# A nanobody against the Filifactor HesB-like selenoprotein

The starting design was a 124-residue nanobody (VHH) that sat against its target, the HesB-like selenoprotein from Filifactor, mainly through CDR3. Every structure described here was a computed model, and every binding outcome a prediction from such models, not a measurement.

Target: MIRFSHSYVFIQSQGGNNMSIRMNKEAADALKELLTSKGIEATDIRVFVAGFSCSGPQFNLAIDPAKEGDYSVEIDGFTLRAEQKLIDEFGGFEIKHFSDGTNSGIYIEPDIKPQSSCSSCGGGCH

Starting binder: QVQLQESGGGLVQTGGSLRLSCKASGRIDRFDAMAWSRQAPGKQREFVASIRTADGRTYYSGSVKGRFTVSRDNAKETVYLQMNDLKPEDSAVYYCAAVLNLGTTSSGPPLFYWGRGTQVTVSS

The two are predicted to dock like this:
């Protein structure tokens, strides 16, 4: 039997940090290494919604210039951006690195968990 | 630095066809995939099609499956999108993208590097 159950996580107030997009050092280092290995010299990184599934919005990264109305923050040599309305809806984002033996990667977690209420994809998910 | 330049957009009647091209300034085989997305006014950018570098496997959104075909020519550093049986709802700016996986598995979110886009307008 293989399952990965999420135990209860701590609920902590993050309301004093002043940054709506955060990225830990491990994620920043992994992103720098990846871009360097591909010969890409880019520091402008956008968090955006790439689509929706029955489990909610799918958050991805893009190399993308500033747009009017963006929230922006500089972290570890990157300028991280998102549309302000996305920050308003989801509270902010955390970009994290994970590693479990032979697998590693970066993932994005919204501060306000999206509704997963596409109940049987009944058509109200916009 | 990689630059992506789309071309081939334009005005076409419902039921018509267009072929989009995406020329890269560098080698496209260094990315994990090449993809097409589109954005209509007032809507979020949505996935259209991709072609995986490792094995050439293609993927399509449900709205275009069976009508659109993505392909690549590594010798020309170019990716194509053949669009057949076009409908007014296909009208959008179409973006080419280079795609990088953000980990050692395909389960993490990708990183996209977008081109400048080309307008496709389908009239009734």
């Amino acid at each position: 039997m293989i399952r990965f159950s999420h135990s209860y996580v701590f609920i902590q107030s993050q309301g004093g940090n002043n940054m709506s997009i955060r990225m830990n050092k491990e994620a920043a280092d992994a992103l720098k290494e990846l871009l360097t290995s591909k010969g890409i010299e880019a520091t402008d990184i956008r968090v955006f919604v790439a689509g929706f599934s029955c489990s909610g919005p799918q958050f991805n990264l893009a190399i993308d210039p500033a747009k009017e109305g963006d929230y922006s923050v500089e972290i570890d040599g990157f300028t991280l951006r998102a549309e302000q309305k996305l920050i308003d809806e989801f509270g902010g984002f955390e970009i994290k690195h994970f590693s479990d033996g032979t697998n590693s990667g970066i993932y994005i977690e919204p501060d306000i968990k999206p509704q997963s209420s596409c109940s049987s994809c009944g058509g109200g998910c916009h | 630095q990689v630059q992506l330049q789309e071309s081939g957009g334009g005005l076409v009647q419902t039921g018509g066809s267009l072929r989009l091209s995406c020329k890269a300034s560098g080698r496209i085989d260094r990315f994990d995939a090449m993809a097409w997305s589109r954005q209509a006014p007032g809507k979020q950018r949505e996935f259209v099609a991709s072609i995986r570098t490792a094995d050439g496997r293609t993927y399509y959104s449900g709205s275009v499956k069976g009508r659109f075909t993505v392909s690549r020519d590594n010798a020309k550093e170019t990716v194509y999108l053949q669009m057949n049986d076009l409908k007014p709802e296909d009208s959008a700016v179409y973006y080419c993208a280079a795609v990088l996986n953000l980990g050692t598995t395909s389960s993490g979110p990708p990183l996209f590097y977008w081109g400048r886009g080309t307008q496709v307008t389908v009239s009734s």

Numbering runs sequentially along each chain and follows no antibody scheme. The CDR3 backbone hydrogen-bonded to target strands, with L102 and T104 meeting target I106 and S104, and F112 meeting target L61 and I63. Binder L100 rested against target helix residues L34 and K38, while CDR1 reached target K38 and I40.

## Step 1: F112E

The ring of F112, in CDR3, lay against target F48, N60 and A62. Glutamate was predicted to strengthen binding, and the variant became the current lead. It kept the backbone pairing and the F48 and A62 contacts while adding a hydrogen bond to N60, whose amide may prefer a polar partner.

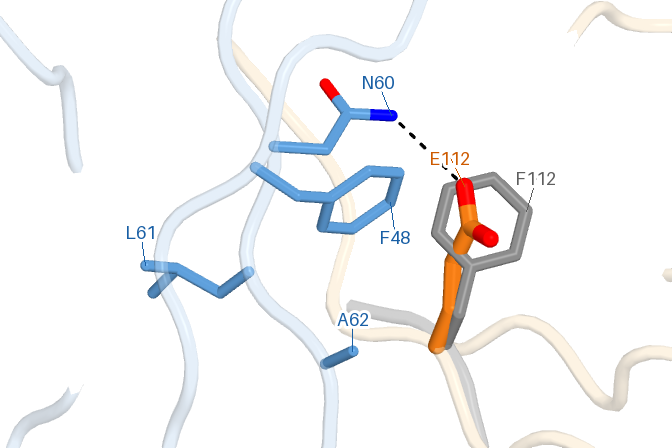
F112E beside target F48, N60, L61 and A62, with the old side chain gray, the new one orange and target residues blue. Throughout, dashed lines are the polar contacts of just the one model drawn; only those that persist from model to model count as bonds in the text.

## Step 2: T104S

CDR3 residue T104 paired through its backbone with target S104. Serine came out behind the current lead in the prediction. The pairing survived, so the contacts did not explain the loss.

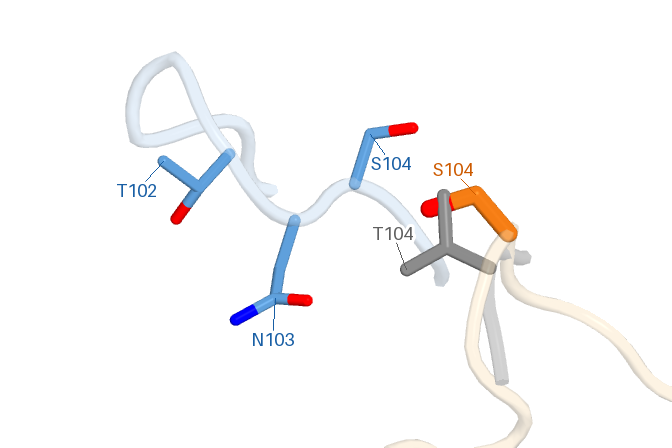
T104S with target T102, N103 and S104.

## Step 3: R30L+G103S

R30 in CDR1 hydrogen-bonded to target K38 through both backbone and side chain, and G103 in CDR3 only grazed target S104 and G105. The pair came out ahead in the prediction and was kept. Binder L30 retained just the backbone bond, while S103 touched target F98 and bonded to the I106 backbone. The added hydroxyl may have helped anchor the loop, but neither substitution was tested alone.

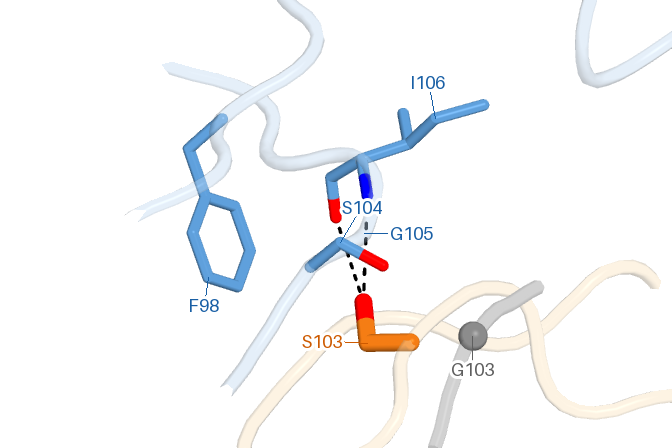
G103S with target F98, S104, G105 and I106.

## Step 4: L30M+L102D

Binder L30 held target K38 through its backbone, while L102 in CDR3 nestled against target L61 and I106. Together the substitutions were predicted to weaken binding. M30 kept its bond, but D102 had no stable contact and the pose shifted. A charge at a hydrophobic site was the likelier cause, though it was not isolated.

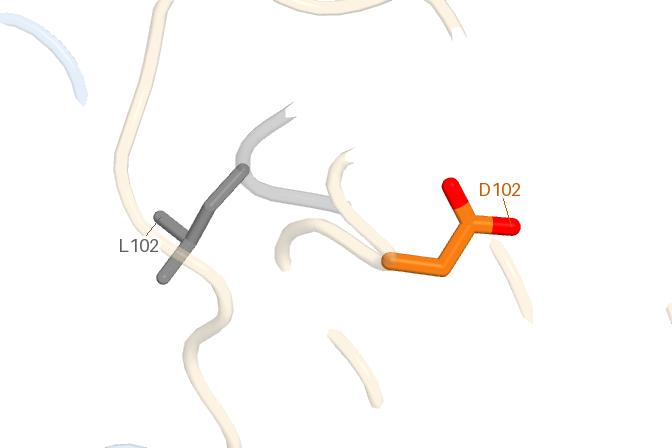
L102D, with the old binder laid onto the new pose.

## Step 5: P109L

P109 in CDR3 touched target N60, I106, Y107 and I108. The prediction put leucine behind, although it kept those contacts and added target L61. Binder S103 switched its hydrogen bond from target I106 to S104, suggesting that the rigid proline had helped shape the loop.

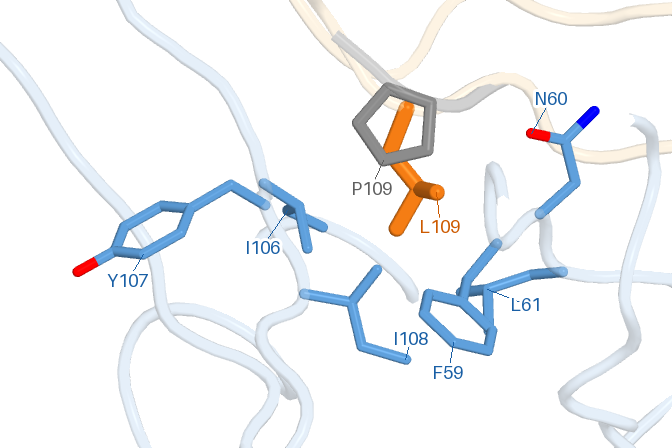
P109L with target F59 to L61 and I106 to I108.

## Step 6: L100G

CDR3 residue L100 leaned on the target helix at L34 and K38. Glycine was predicted to weaken binding greatly. The binder could no longer be placed reliably, probably because glycine removed a hydrophobic anchor and loosened the loop.

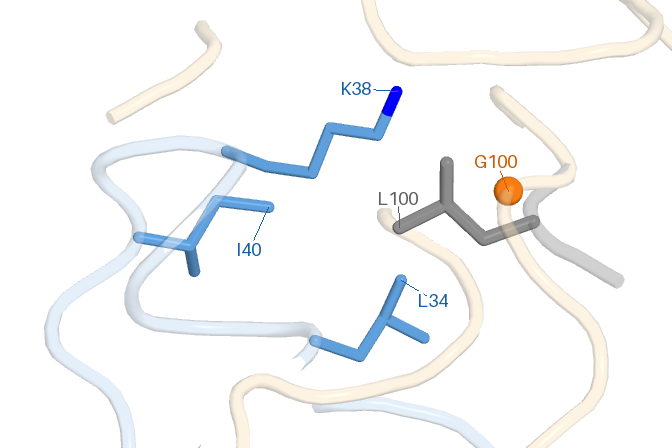
L100G laid onto the earlier pose, with target L34, K38 and I40.

## Step 7: P110K

P110 in CDR3 contacted target N60 and paired with the L61 backbone. Lysine came out ahead in the prediction and joined the current lead. It kept both interactions and added a hydrogen bond from its backbone to N60. Proline lacks a backbone NH, so the gain may have owed more to that new donor than to the charge. Nearby, binder S103 traded its bond to target I106 for contacts with G105 and Y107.

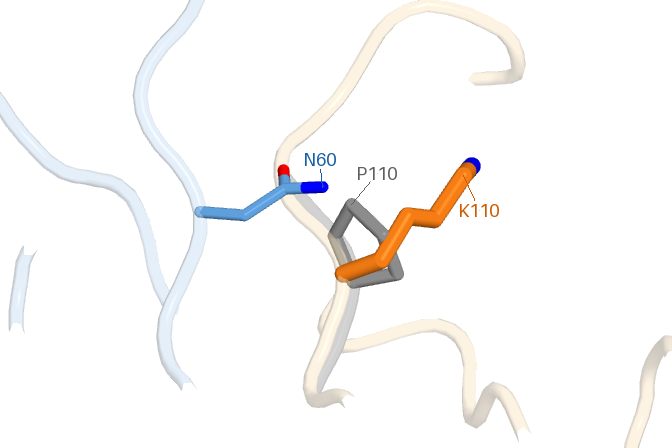
P110K with target N60.

## Step 8: K110Q+E112S

Binder K110 lay along target N60, while E112 hydrogen-bonded to it and touched target F48. Weaker binding was predicted for the double substitution. The backbone bonds persisted, but those side-chain interactions disappeared. Strand pairing therefore seemed to benefit from side-chain support, although the cost could not be divided between the positions.

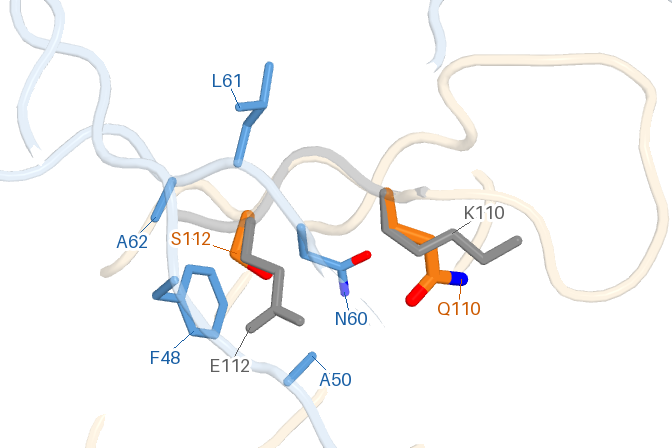
K110Q+E112S with target F48, A50, N60, L61 and A62.

## Step 9: T104S

In the current lead, T104 bonded to the target S104 backbone through both its backbone and its hydroxyl. This time serine left predicted binding about the same, and threonine stayed. Serine also has a hydroxyl and preserved both bonds. The contacts did not clearly explain the difference from step 2.

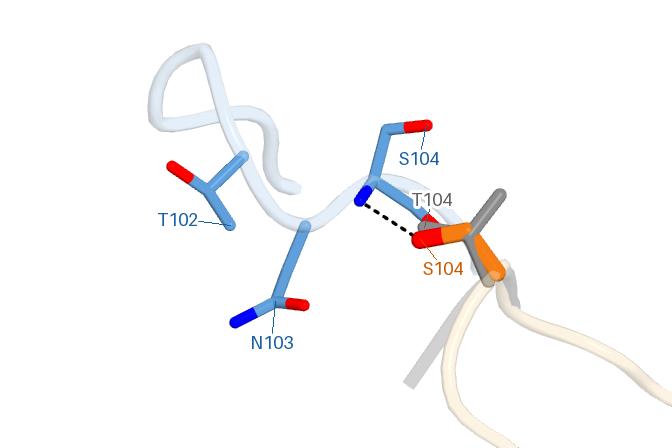
T104S beside target T102, N103 and S104.

## Step 10: N101D

N101 in CDR3 only brushed target L34. Aspartate came out about level in the prediction and was not adopted. It was equally peripheral, which probably left its charge little to act on.

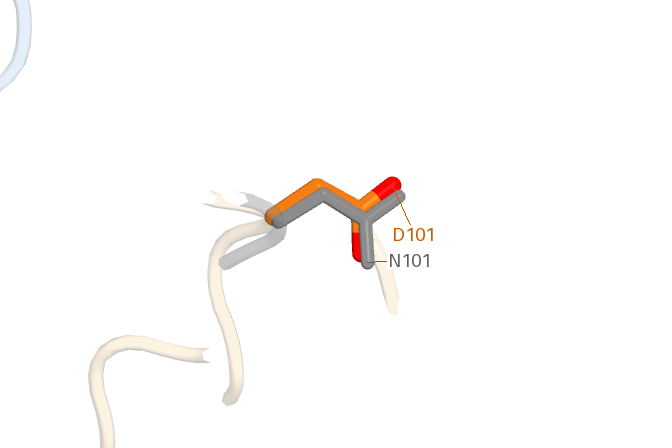
Close-up of N101D.

## Step 11: F31L+L100V

F31 in CDR1 rested on target I40, and binder L100 on target L34 and K38. This pair fell behind in the prediction. Valine still reached the helix, but the new leucine had no lasting target contact. Either smaller side chain may have covered its patch less well.

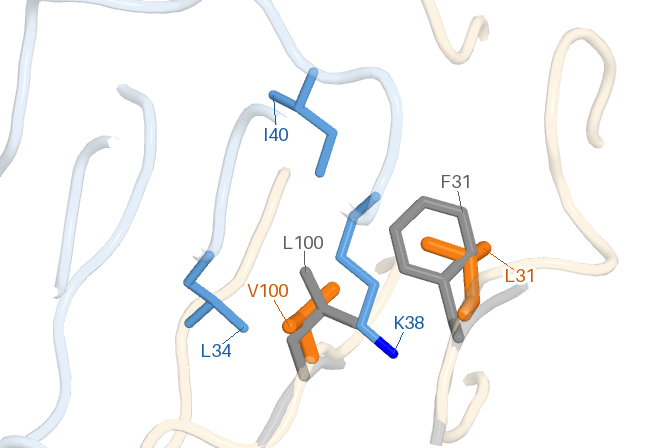
F31L+L100V with target L34, K38 and I40.

## Step 12: S103R

Binder S103 sat against target G105 and Y107. Predicted binding hardly moved with arginine, so serine remained. Arginine kept both contacts and bonded to the target I106 backbone, while binder T105 and P109 lost hold of target Y107. These changes may have cancelled out.

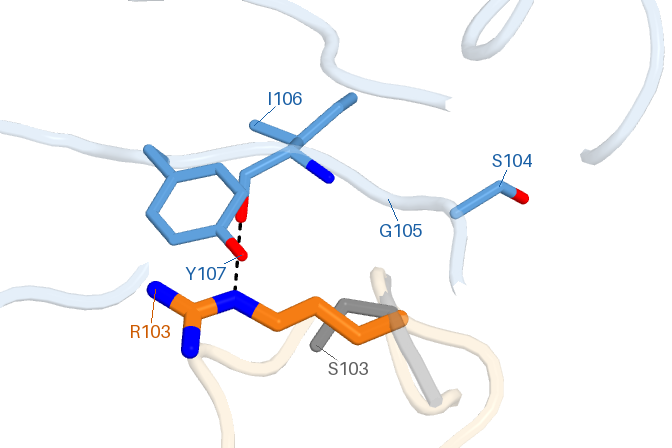
S103R with target S104, G105, I106 and Y107.

## Step 13: L30Y

Binder L30 engaged target K38 only through a backbone hydrogen bond. Tyrosine made no appreciable difference to the prediction and was set aside. The bond remained, and the ring found no partner.

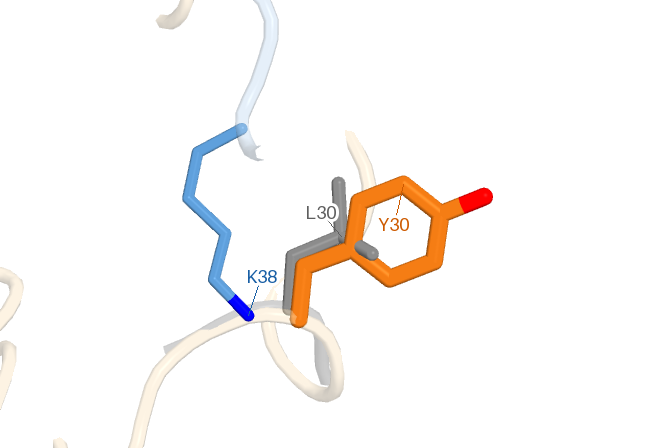
L30Y with target K38.

## Step 14: L111A

L111 in CDR3 lay across target strand residues L61, A62 and I63. Alanine was predicted to weaken binding. It scarcely reached L61, presumably leaving this hydrophobic stretch poorly covered.

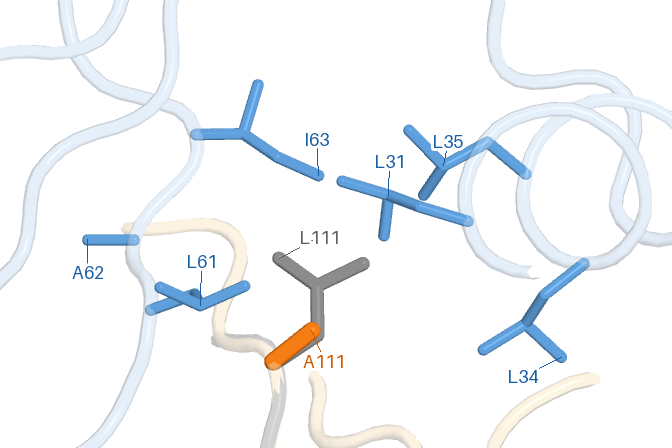
L111A with target L31, L34, L35 and L61 to I63.

## Step 15: L30F

The current lead still had L30, bonded through its backbone to target K38. Phenylalanine roughly tied in the prediction and was not kept. The same bond formed, again suggesting that the choice among these side chains mattered little.

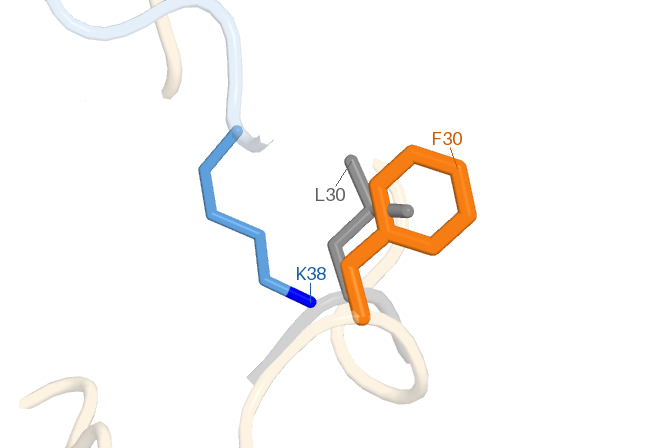
L30F with target K38.

## Step 16: Y113R

Y113, at the end of CDR3, touched target I63. With arginine, predicted binding was essentially unchanged, and tyrosine stayed. Arginine still contacted I63, perhaps with its aliphatic stem standing in for the ring.

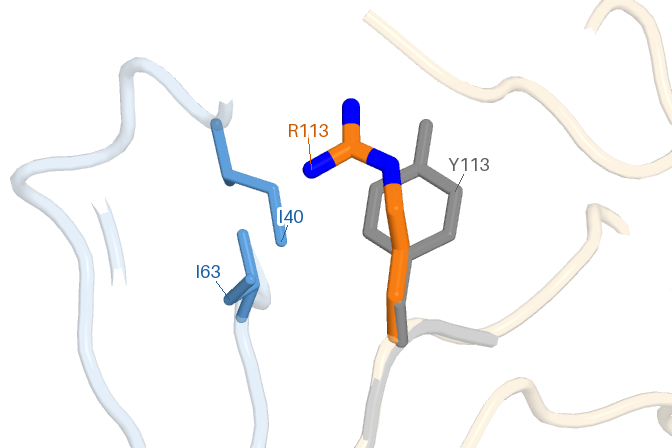
Y113R with target I40 and I63.

## Step 17: L102W

Binder L102 fitted against target L61 and I106 and paired with the I106 backbone. Tryptophan came out far behind in the prediction. It additionally reached target L31, L34 and I95, but the backbone pairing with I106 was lost, as was that between binder T104 and target S104. The bulky ring probably pried the loop off the strand.

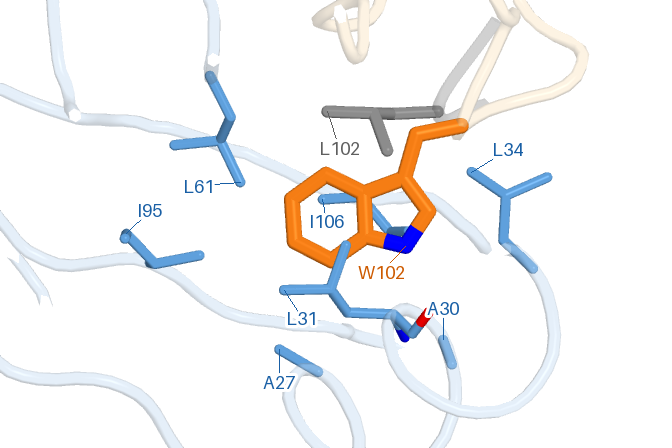
L102W with target residues including L31, L34, L61, I95 and I106.

## The final design

The best design, reached at step 7, carried R30L+G103S+P110K+E112 in place of the starting residues, the last arising from F112E. It was predicted to bind far better than the start, with a confidently modeled interface.

Final binder: QVQLQESGGGLVQTGGSLRLSCKASGRIDLFDAMAWSRQAPGKQREFVASIRTADGRTYYSGSVKGRFTVSRDNAKETVYLQMNDLKPEDSAVYYCAAVLNLSTTSSGPKLEYWGRGTQVTVSS

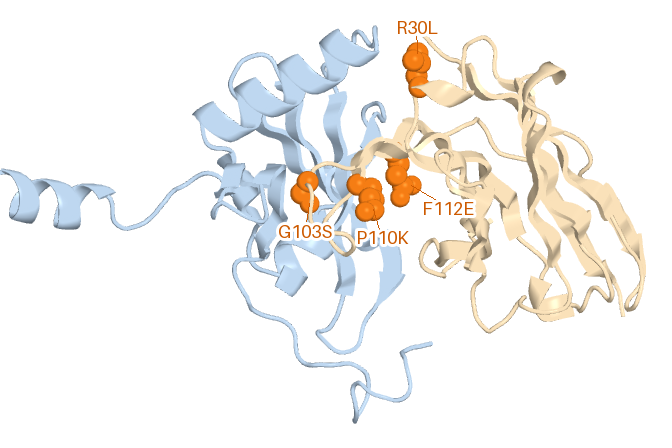
The final complex, with the target pale blue, the binder pale orange and side chains that differ from the start as orange spheres.

## What this target wants from a binder

The predictions favored a CDR3 whose backbone paired with target L61, I63, S104 and I106, supported by leucines at binder positions 100, 102 and 111. Around target N60 they favored polar partners: glutamate at binder 112 and lysine, with its available backbone NH, at 110. They also supported keeping binder P109 and T104 and, less certainly, F31.

Other binder positions were more permissive. Position 30 accepted leucine or an aromatic, 101 asparagine or aspartate, 103 serine or arginine, and 113 tyrosine or arginine.

The predictions argued against cutting back binder L100 or L111, and against a bulky ring or, probably, a charge at 102. Extra contacts did not appear to compensate for broken strand pairing.